# Designing an antibody against a VRR-NUC domain-containing protein

A tryptophan on a helix stands out among the leucines and aspartates of this site on a bacterial VRR-NUC domain-containing protein. The binder is an antibody Fv. All structures and binding changes here come from a model's predictions, not from measurements.

Target sequence: MPGLERDATRWGRRTVTASRCPDDRISEKAFSQLVVDLAHLLGWSVYRTWLSVRSPAGFPDLVLAKPGRPLILAELKSERGRLSPAQEQWLAVLRQVPGIAVFVWRPSDWDAIVAVLQGVGDGAAP

Starting design: VH: DVQLVESGGGLVQPGGSLRLSCTVSGITFIFDLFTWVRQAPGKGLEYIGYIYSGDGTNYADSVKGRFTISKDTSKNTVYLQMNSLRAEDTAVYYCARLNLRRRAFDLWGQGTLVTVSS VL: DIQMTQSPSTLSASVGDRVTITCQSSQNINDGHNFSWYQQKPGKAPKLLIYWASRLQSGVPSRFSGSGSGTEFTLTISSLQPDDFATYYCAGFDSGSGFTFGQGTKLEIK

Modelled complex:
Amino acid sequence: MPGLERDATRWGRRTVTASRCPDDRISEKAFSQLVVDLAHLLGWSVYRTWLSVRSPAGFPDLVLAKPGRPLILAELKSERGRLSPAQEQWLAVLRQVPGIAVFVWRPSDWDAIVAVLQGVGDGAAP
Amino acid sequence: DVQLVESGGGLVQPGGSLRLSCTVSGITFIFDLFTWVRQAPGKGLEYIGYIYSGDGTNYADSVKGRFTISKDTSKNTVYLQMNSLRAEDTAVYYCARLNLRRRAFDLWGQGTLVTVSS
Amino acid sequence: DIQMTQSPSTLSASVGDRVTITCQSSQNINDGHNFSWYQQKPGKAPKLLIYWASRLQSGVPSRFSGSGSGTEFTLTISSLQPDDFATYYCAGFDSGSGFTFGQGTKLEIK
Repeated sequence: MPGLERDATRWGRRTVTASRCPDDRISEKAFSQLVVDLAHLLGWSVYRTWLSVRSPAGFPDLVLAKPGRPLILAELKSERGRLSPAQEQWLAVLRQVPGIAVFVWRPSDWDAIVAVLQGVGDGAAP
Repeated sequence: DVQLVESGGGLVQPGGSLRLSCTVSGITFIFDLFTWVRQAPGKGLEYIGYIYSGDGTNYADSVKGRFTISKDTSKNTVYLQMNSLRAEDTAVYYCARLNLRRRAFDLWGQGTLVTVSS
Repeated sequence: DIQMTQSPSTLSASVGDRVTITCQSSQNINDGHNFSWYQQKPGKAPKLLIYWASRLQSGVPSRFSGSGSGTEFTLTISSLQPDDFATYYCAGFDSGSGFTFGQGTKLEIK
């Protein structure tokens, strides 16, 4: 199996007739790698802030750049992960900066993430 | 393990329409990019397009405006709607998964034959 | 759009031979990450052999290798086996137009 985390069920220990492994239970680490791989496929340069031991607390996880496109700053979360107060503070500041795009991306946003990175008008990011 | 199974191929007249299905099993459907690739008899492989949402957004010029890729995640199925079919659309149509990390098609269905003949 | 040109179109070889197939892209594929090789046998779907120009897909024998960068890429089979007679395709990715396959190289038994 690739680095994706597979959960047999998100409904816990109850008897369920539906699927055992919903994709929305993917870990934040596995989701981050999917986003990075997608961005590289679509021609983006990717900077991962966690690769720097001196990154300020709460700064977004990814900086994405592509010629002709707005700079993207993205915080990545598991589906149920919470933003820390430091993350919220950074996002609030960054969203006021003109000319950049700032996102909080979760696995359920996958289709929107692909649309943003492709740059197609009809599939524009939320 | 993981299987892609195409269906819906057959004989159709020029100008007609046909809908192909690709049923996916053994993997989670949400994060994968699925594609259609075709192969005319005795010819090479031709990329058609891929899908990441309810409607596909990347198509080869040869099919743009005539073919539509869509998906239904509740049925784990990807579709290829083909309209205004031409003789040159005669081919085996494969469904394939684009592996994002490898940037390559690491899973393929067995294909379904579409014949467009007057 | 990216164009991929393979050579030769047909290659006849014997078991044990070293075989080389080349593929040229119309656009520079800087690091080769958007370049891959496939094998297809008659009546079967293609199989991925090489991704990132030089990385071997799981389950593919080590006699297969890939190399290249920029505009020129090579698939090598170091000692041809009976199972290797097939058609081989290269593919490249362009973010605007998607994937493009080369026209194929048919490897036939001599």

Numbering runs sequentially along each chain, without an antibody numbering scheme. Binder residues are marked heavy or light; unmarked ones, such as that tryptophan, W110, belong to the target. Each trial modifies the reference, the best design so far, and its mutations carry forward only if it ranks higher.

## Trial 1: heavy L33->W/S53->Y

What do larger aromatics in CDR-H1 and CDR-H2 do?

Result: They are predicted to weaken binding. Heavy L33 only grazes L38, L41 and W110, whereas the tryptophan packs against L38, L41 and V114. Heavy 53 moves from D111 to W110. The shifted pose adds hydrogen bonds, so the contacts do not readily explain the decline.

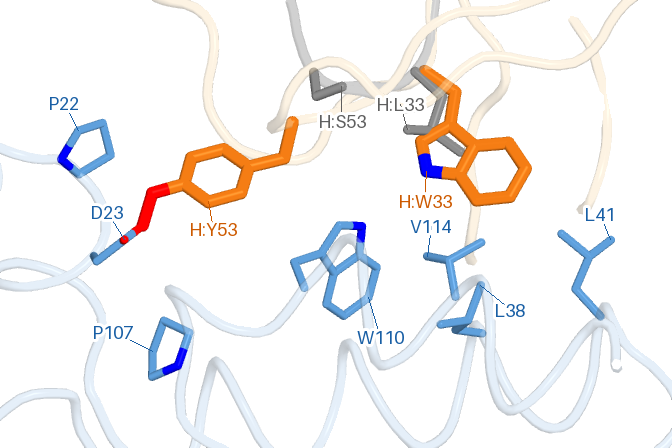
Heavy L33->W/S53->Y near L38, L41 and W110, with the old binder overlaid on the new pose: old side chains gray, new ones orange, target residues blue. Throughout, dashed lines are the polar contacts of just the one model drawn; the text counts only contacts that most of the models share.

## Trial 2: heavy S53->Y/R103->M

How does that tyrosine fare with methionine in CDR-H3?

Result: The pair is predicted to be severely damaging. In the reference, heavy S53 meets D111, and heavy R103 lies against H40 and L41. The variant cannot be placed reliably, leaving its contacts unknown.

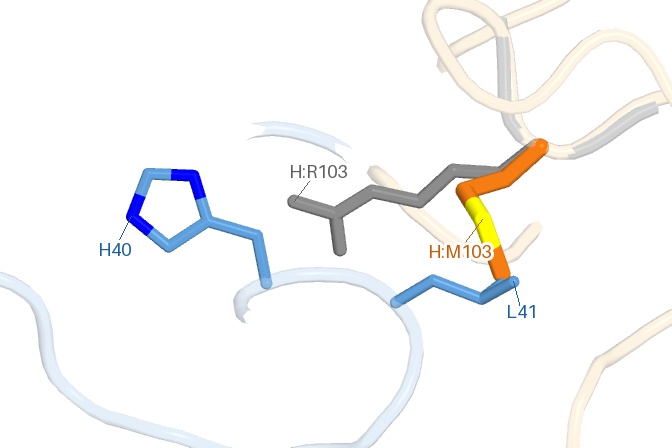
Heavy R103->M near H40 and L41, overlaid on the earlier pose.

## Trial 3: heavy S53->R/R101->L

What if CDR-H2 gains an arginine while CDR-H3 loses one?

Result: A weaker binder is expected. Heavy R101 forms a salt bridge with D37; leucine cannot, and contacts L4 instead. Heavy R53 finds no steady partner. The lost charge pairing plausibly contributes.

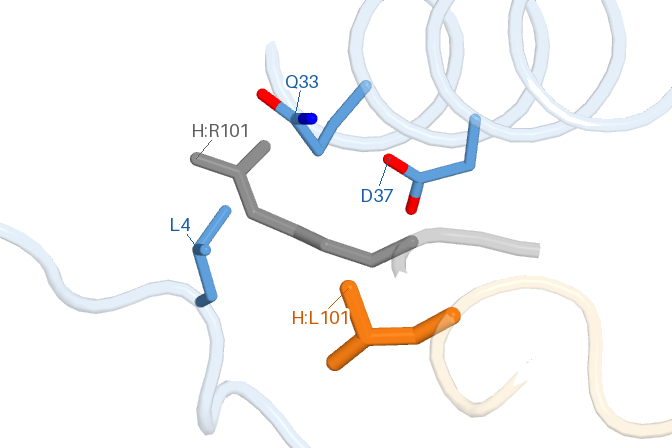
Heavy R101->L with L4, Q33 and D37.

## Trial 4: heavy Y52->L/R103->L

How do leucines in CDR-H2 and CDR-H3 compare?

Result: They are predicted to be tolerated, ranking about level. Heavy 52 keeps V114 and trades A115 for L38, while heavy 103 leaves H40 and only brushes L41. Gains and losses may cancel.

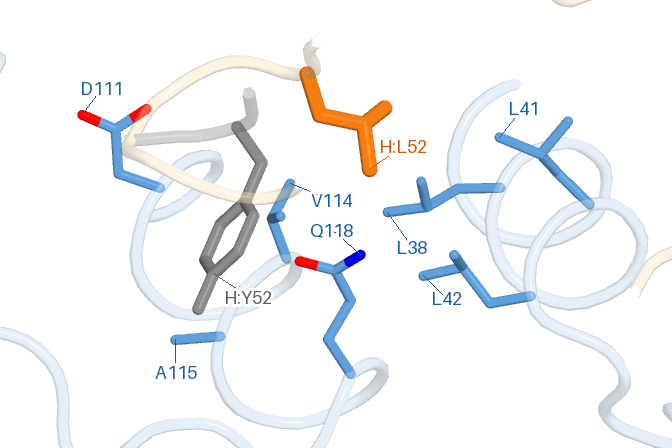
Heavy Y52->L with L38, V114 and A115.

## Trial 5: heavy S53->D/R103->L

What happens when aspartate accompanies the CDR-H3 leucine?

Result: The ranking hardly moves. The binder adopts a different pose, with heavy D53 faintly touching K66 and heavy L103 skimming L34 and L41. This therefore says little about placing an acid beside D111, the serine's former partner.

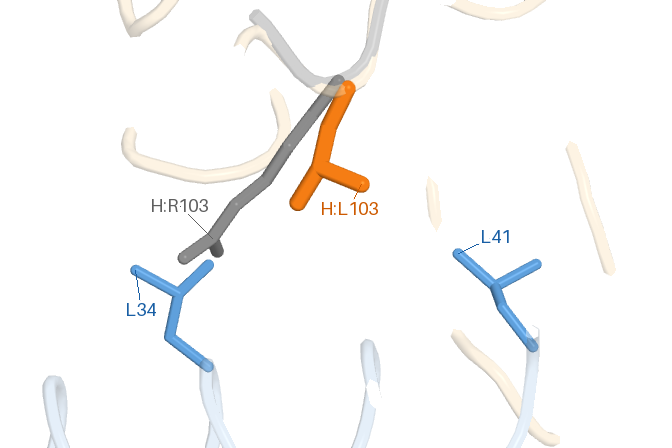
Heavy R103->L near L34 and L41, overlaid in the new pose.

## Trial 6: heavy I30->S/R101->K

What follows from serine in CDR-H1 and lysine in CDR-H3?

Result: The mutations are predicted to be harmless, without benefit. Heavy 30 loses its packing against D23, and heavy 101 goes from a salt bridge to marginal contact with D37. Retaining the positive charge may be enough here.

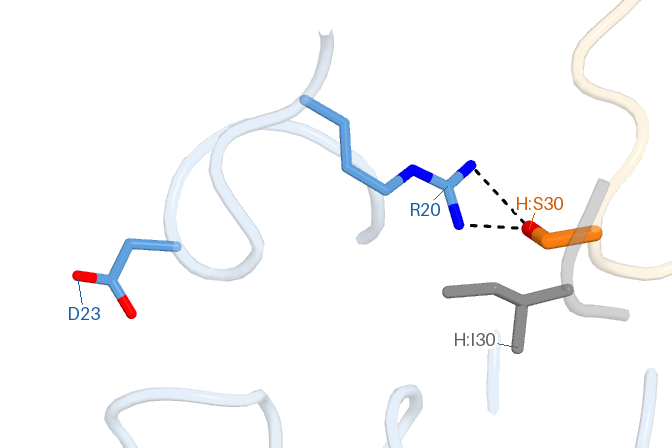
Heavy I30->S with R20 and D23.

## Trial 7: light N30->Y/F93->H

How does the design respond to polar rings in CDR-L1 and CDR-L3?

Result: Predicted binding is essentially unchanged. Light 30, previously without a steady partner, reaches G43. Light 93 exchanges packing against L41 for a hydrogen bond to its backbone and contact with L42. The heavy chain loses its D23 contacts and Q118 hydrogen bond, perhaps offsetting these gains.

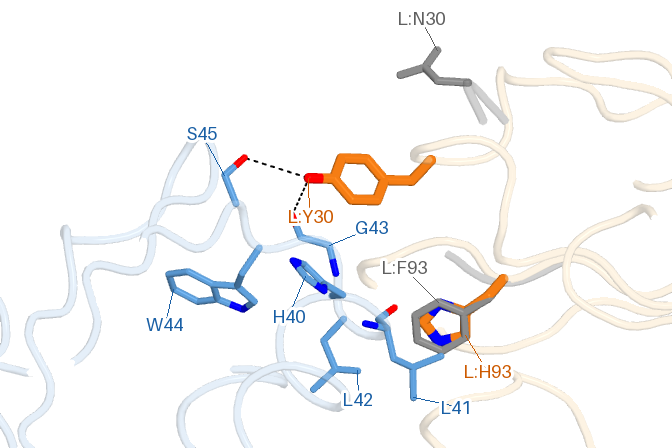
Light N30->Y/F93->H near L41, L42 and G43, overlaid in the new pose.

## Trial 8: heavy F31->L/S53->F

What if CDR-H1 gives up a phenylalanine and CDR-H2 acquires one?

Result: The variant ranks lower. Heavy 31 keeps I26, L34 and W110 and gains a backbone hydrogen bond to D23, but loses P107. Heavy F53 scarcely reaches D111, where serine sits closely. Either mutation could be responsible.

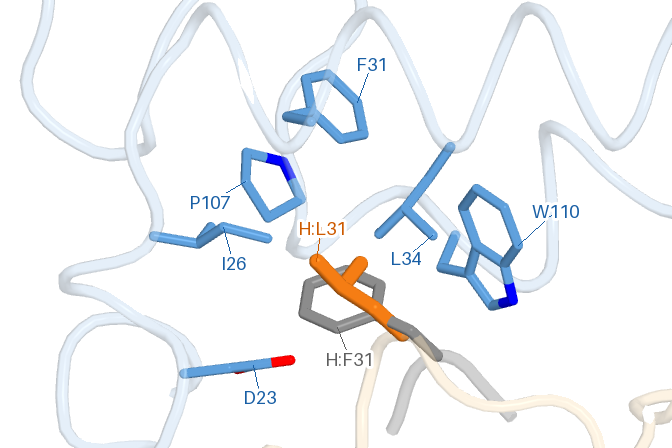
Heavy F31->L with D23, I26, L34, P107 and W110.

## Trial 9: heavy D32->N/Y52->L

How does the CDR-H2 leucine fare with one less negative charge in CDR-H1?

Result: The combination is predicted to be advantageous and becomes the reference. Replacing a tyrosine against V114 and A115, heavy L52 contacts L38, L42 and V114, a nonpolar patch suited to leucine. The shifted pose gives heavy I30 a backbone hydrogen bond to W110 but costs heavy Y50 its bond to Q118.

Heavy 32 has no steady contact before or after. Still, heavy Y52->L brings no net gain in trial 4, so it cannot take sole credit.

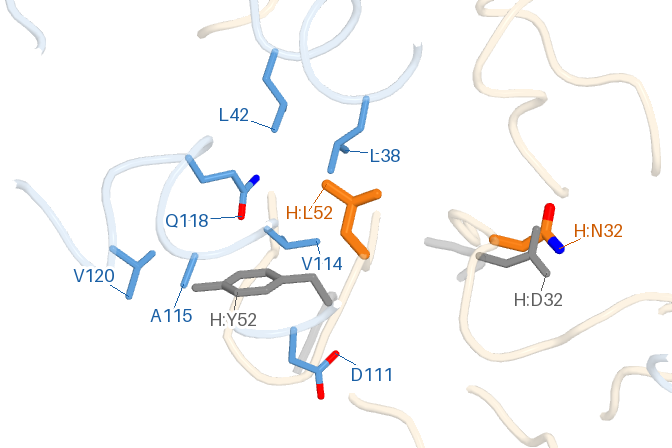
Heavy D32->N/Y52->L with L38, L42 and V114.

## Trial 10: heavy R101->S/R103->F

What does replacing these two CDR-H3 arginines do?

Result: The variant is expected to be a much weaker binder. Heavy F103 preserves the packing against H40 and L41, but heavy S101 loses Q33 and the D37 salt bridge. The hydrogen bond to W110 also disappears. Lost charge near D37 is a possible cause.

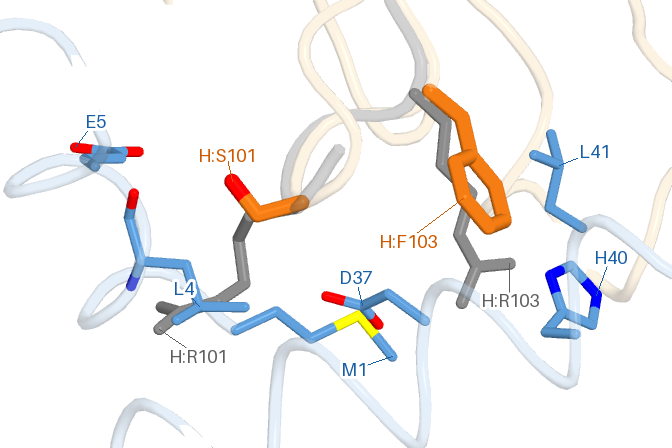
Heavy R101->S/R103->F near D37, H40 and L41, overlaid in the new pose.

## Trial 11: heavy S53->M/R101->Y

How do large, uncharged side chains fare in CDR-H2 and CDR-H3?

Result: They are predicted to be harmful. Heavy Y101 still rests against D37 but cannot form a salt bridge. Heavy M53 replaces serine's packing against D111 and V114 with glancing contacts to W110 and D111. Both losses may matter.

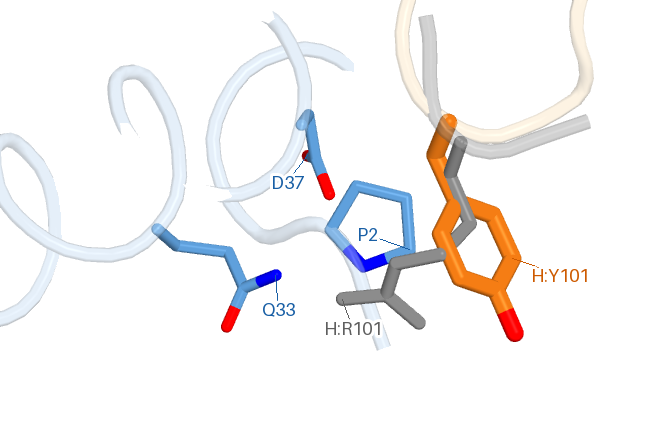
Heavy R101->Y with P2, Q33 and D37.

## Trial 12: heavy Y50->N/S53->V

What comes of asparagine and valine within CDR-H2?

Result: The variant ranks alongside the reference. Heavy 50 is marginal before and after, while heavy 53 leaves D111 and V114 to graze Q118 and V120. A salt bridge from heavy framework residue K71 to D111 may compensate.

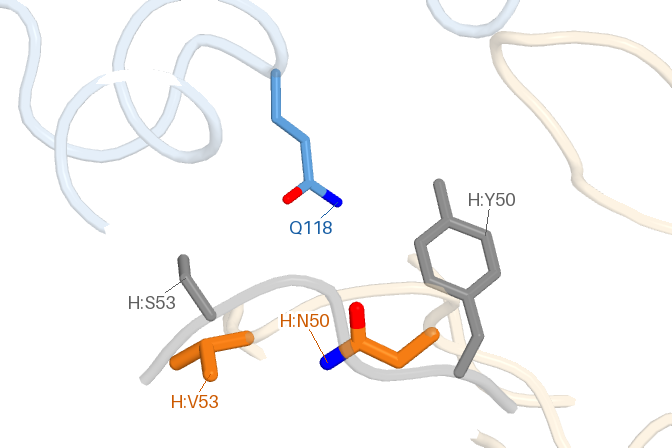
Heavy Y50->N/S53->V near Q118, overlaid in the new pose.

## Trial 13: heavy S53->H/L100->E

What about histidine in CDR-H2 with glutamate in CDR-H3?

Result: This is predicted to weaken binding sharply. In the reference, heavy L100 lies against W110, and heavy S53 against D111 and V114. No dependable pose emerges for the variant, so the cost of burying a charge or crowding heavy 53 remains conjecture.

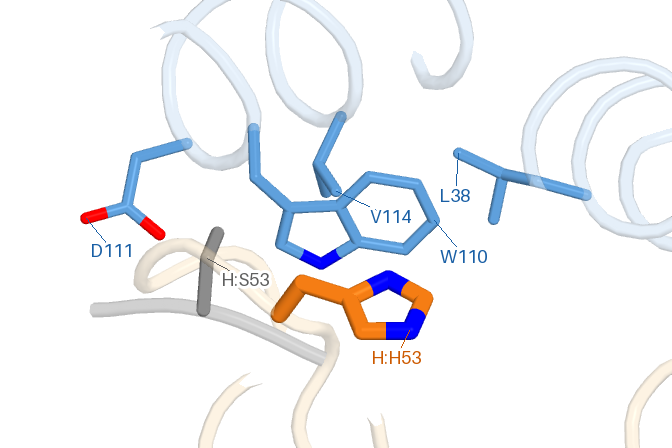
Heavy S53->H near W110, D111 and V114, overlaid on the earlier pose.

## Trial 14: heavy I30->A/light S95->P

What effect do alanine in CDR-H1 and proline in CDR-L3 have?

Result: They are predicted to be neutral. Heavy 30 loses its backbone hydrogen bond to W110, while light 95 keeps L42 and adds G43. Neither original side chain appears essential.

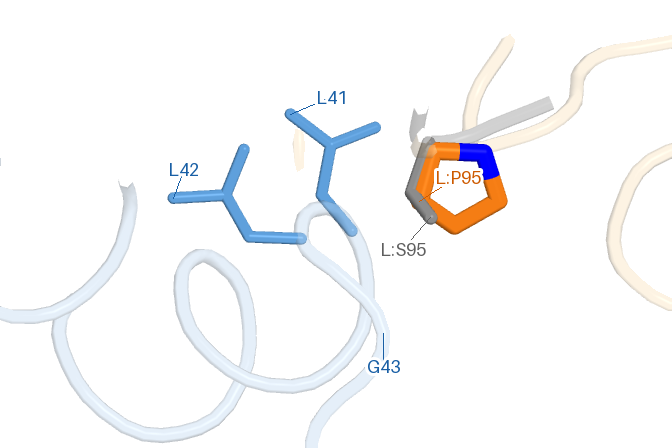
Light S95->P with L41, L42 and G43.

## Trial 15: heavy L33->F/light F93->H

How does phenylalanine in CDR-H1 combine with histidine in CDR-L3?

Result: The pair is predicted to strengthen binding and becomes the reference. Heavy 33 goes from brushing L41 to packing against L34 and W110, suitable partners for an aromatic ring. Light 93 keeps L41.

As the pose shifts, heavy L52 trades L38 for L41 and takes over from heavy I30 in making a backbone hydrogen bond to W110. Heavy T57 gains one to Q118. Fuller nonpolar packing may explain the gain, though neither mutation is tested alone.

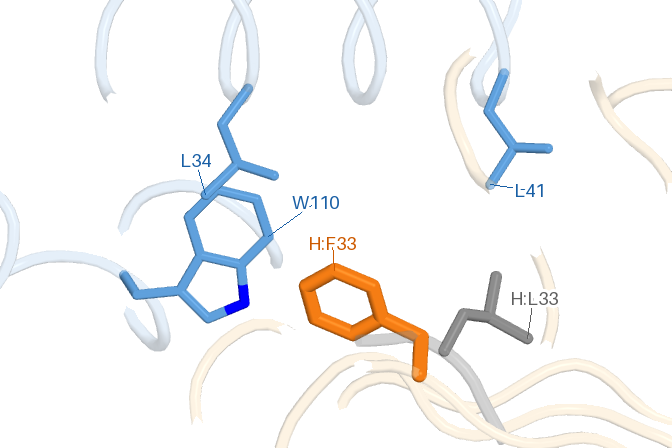
Heavy L33->F with L34, L41 and W110.

## The final design

The best design carries heavy D32->N/L33->F/Y52->L and light F93->H. It ranks far higher than the start, and its interface is confidently predicted.

Final sequence: VH: DVQLVESGGGLVQPGGSLRLSCTVSGITFIFNFFTWVRQAPGKGLEYIGYILSGDGTNYADSVKGRFTISKDTSKNTVYLQMNSLRAEDTAVYYCARLNLRRRAFDLWGQGTLVTVSS VL: DIQMTQSPSTLSASVGDRVTITCQSSQNINDGHNFSWYQQKPGKAPKLLIYWASRLQSGVPSRFSGSGSGTEFTLTISSLQPDDFATYYCAGHDSGSGFTFGQGTKLEIK

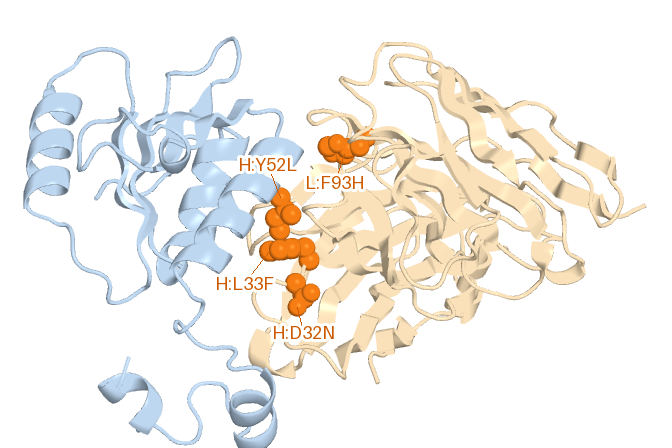
The final complex, with the target pale blue, the binder pale orange and the mutated side chains as orange spheres.

## What this target wants

The predictions favor nonpolar coverage of the target's helices. Phenylalanines at heavy 31 and 33 meet L34 and W110, leucine at heavy 52 spans L41 and V114, and heavy L100 lies against D37 and L38. Heavy Y50, heavy R103 and light H93 gather around L41, with light S95 against L42.

Near the aspartates, they favor a positive charge at heavy 101, facing D37, and a small residue such as serine at heavy 53, beside D111. Heavy 30 appears permissive.

Because mutations come in pairs, these preferences are inferences. The predictions argue against bulky side chains at heavy 53 and uncharged ones at heavy 101 and, more tentatively, against an acid at heavy 100.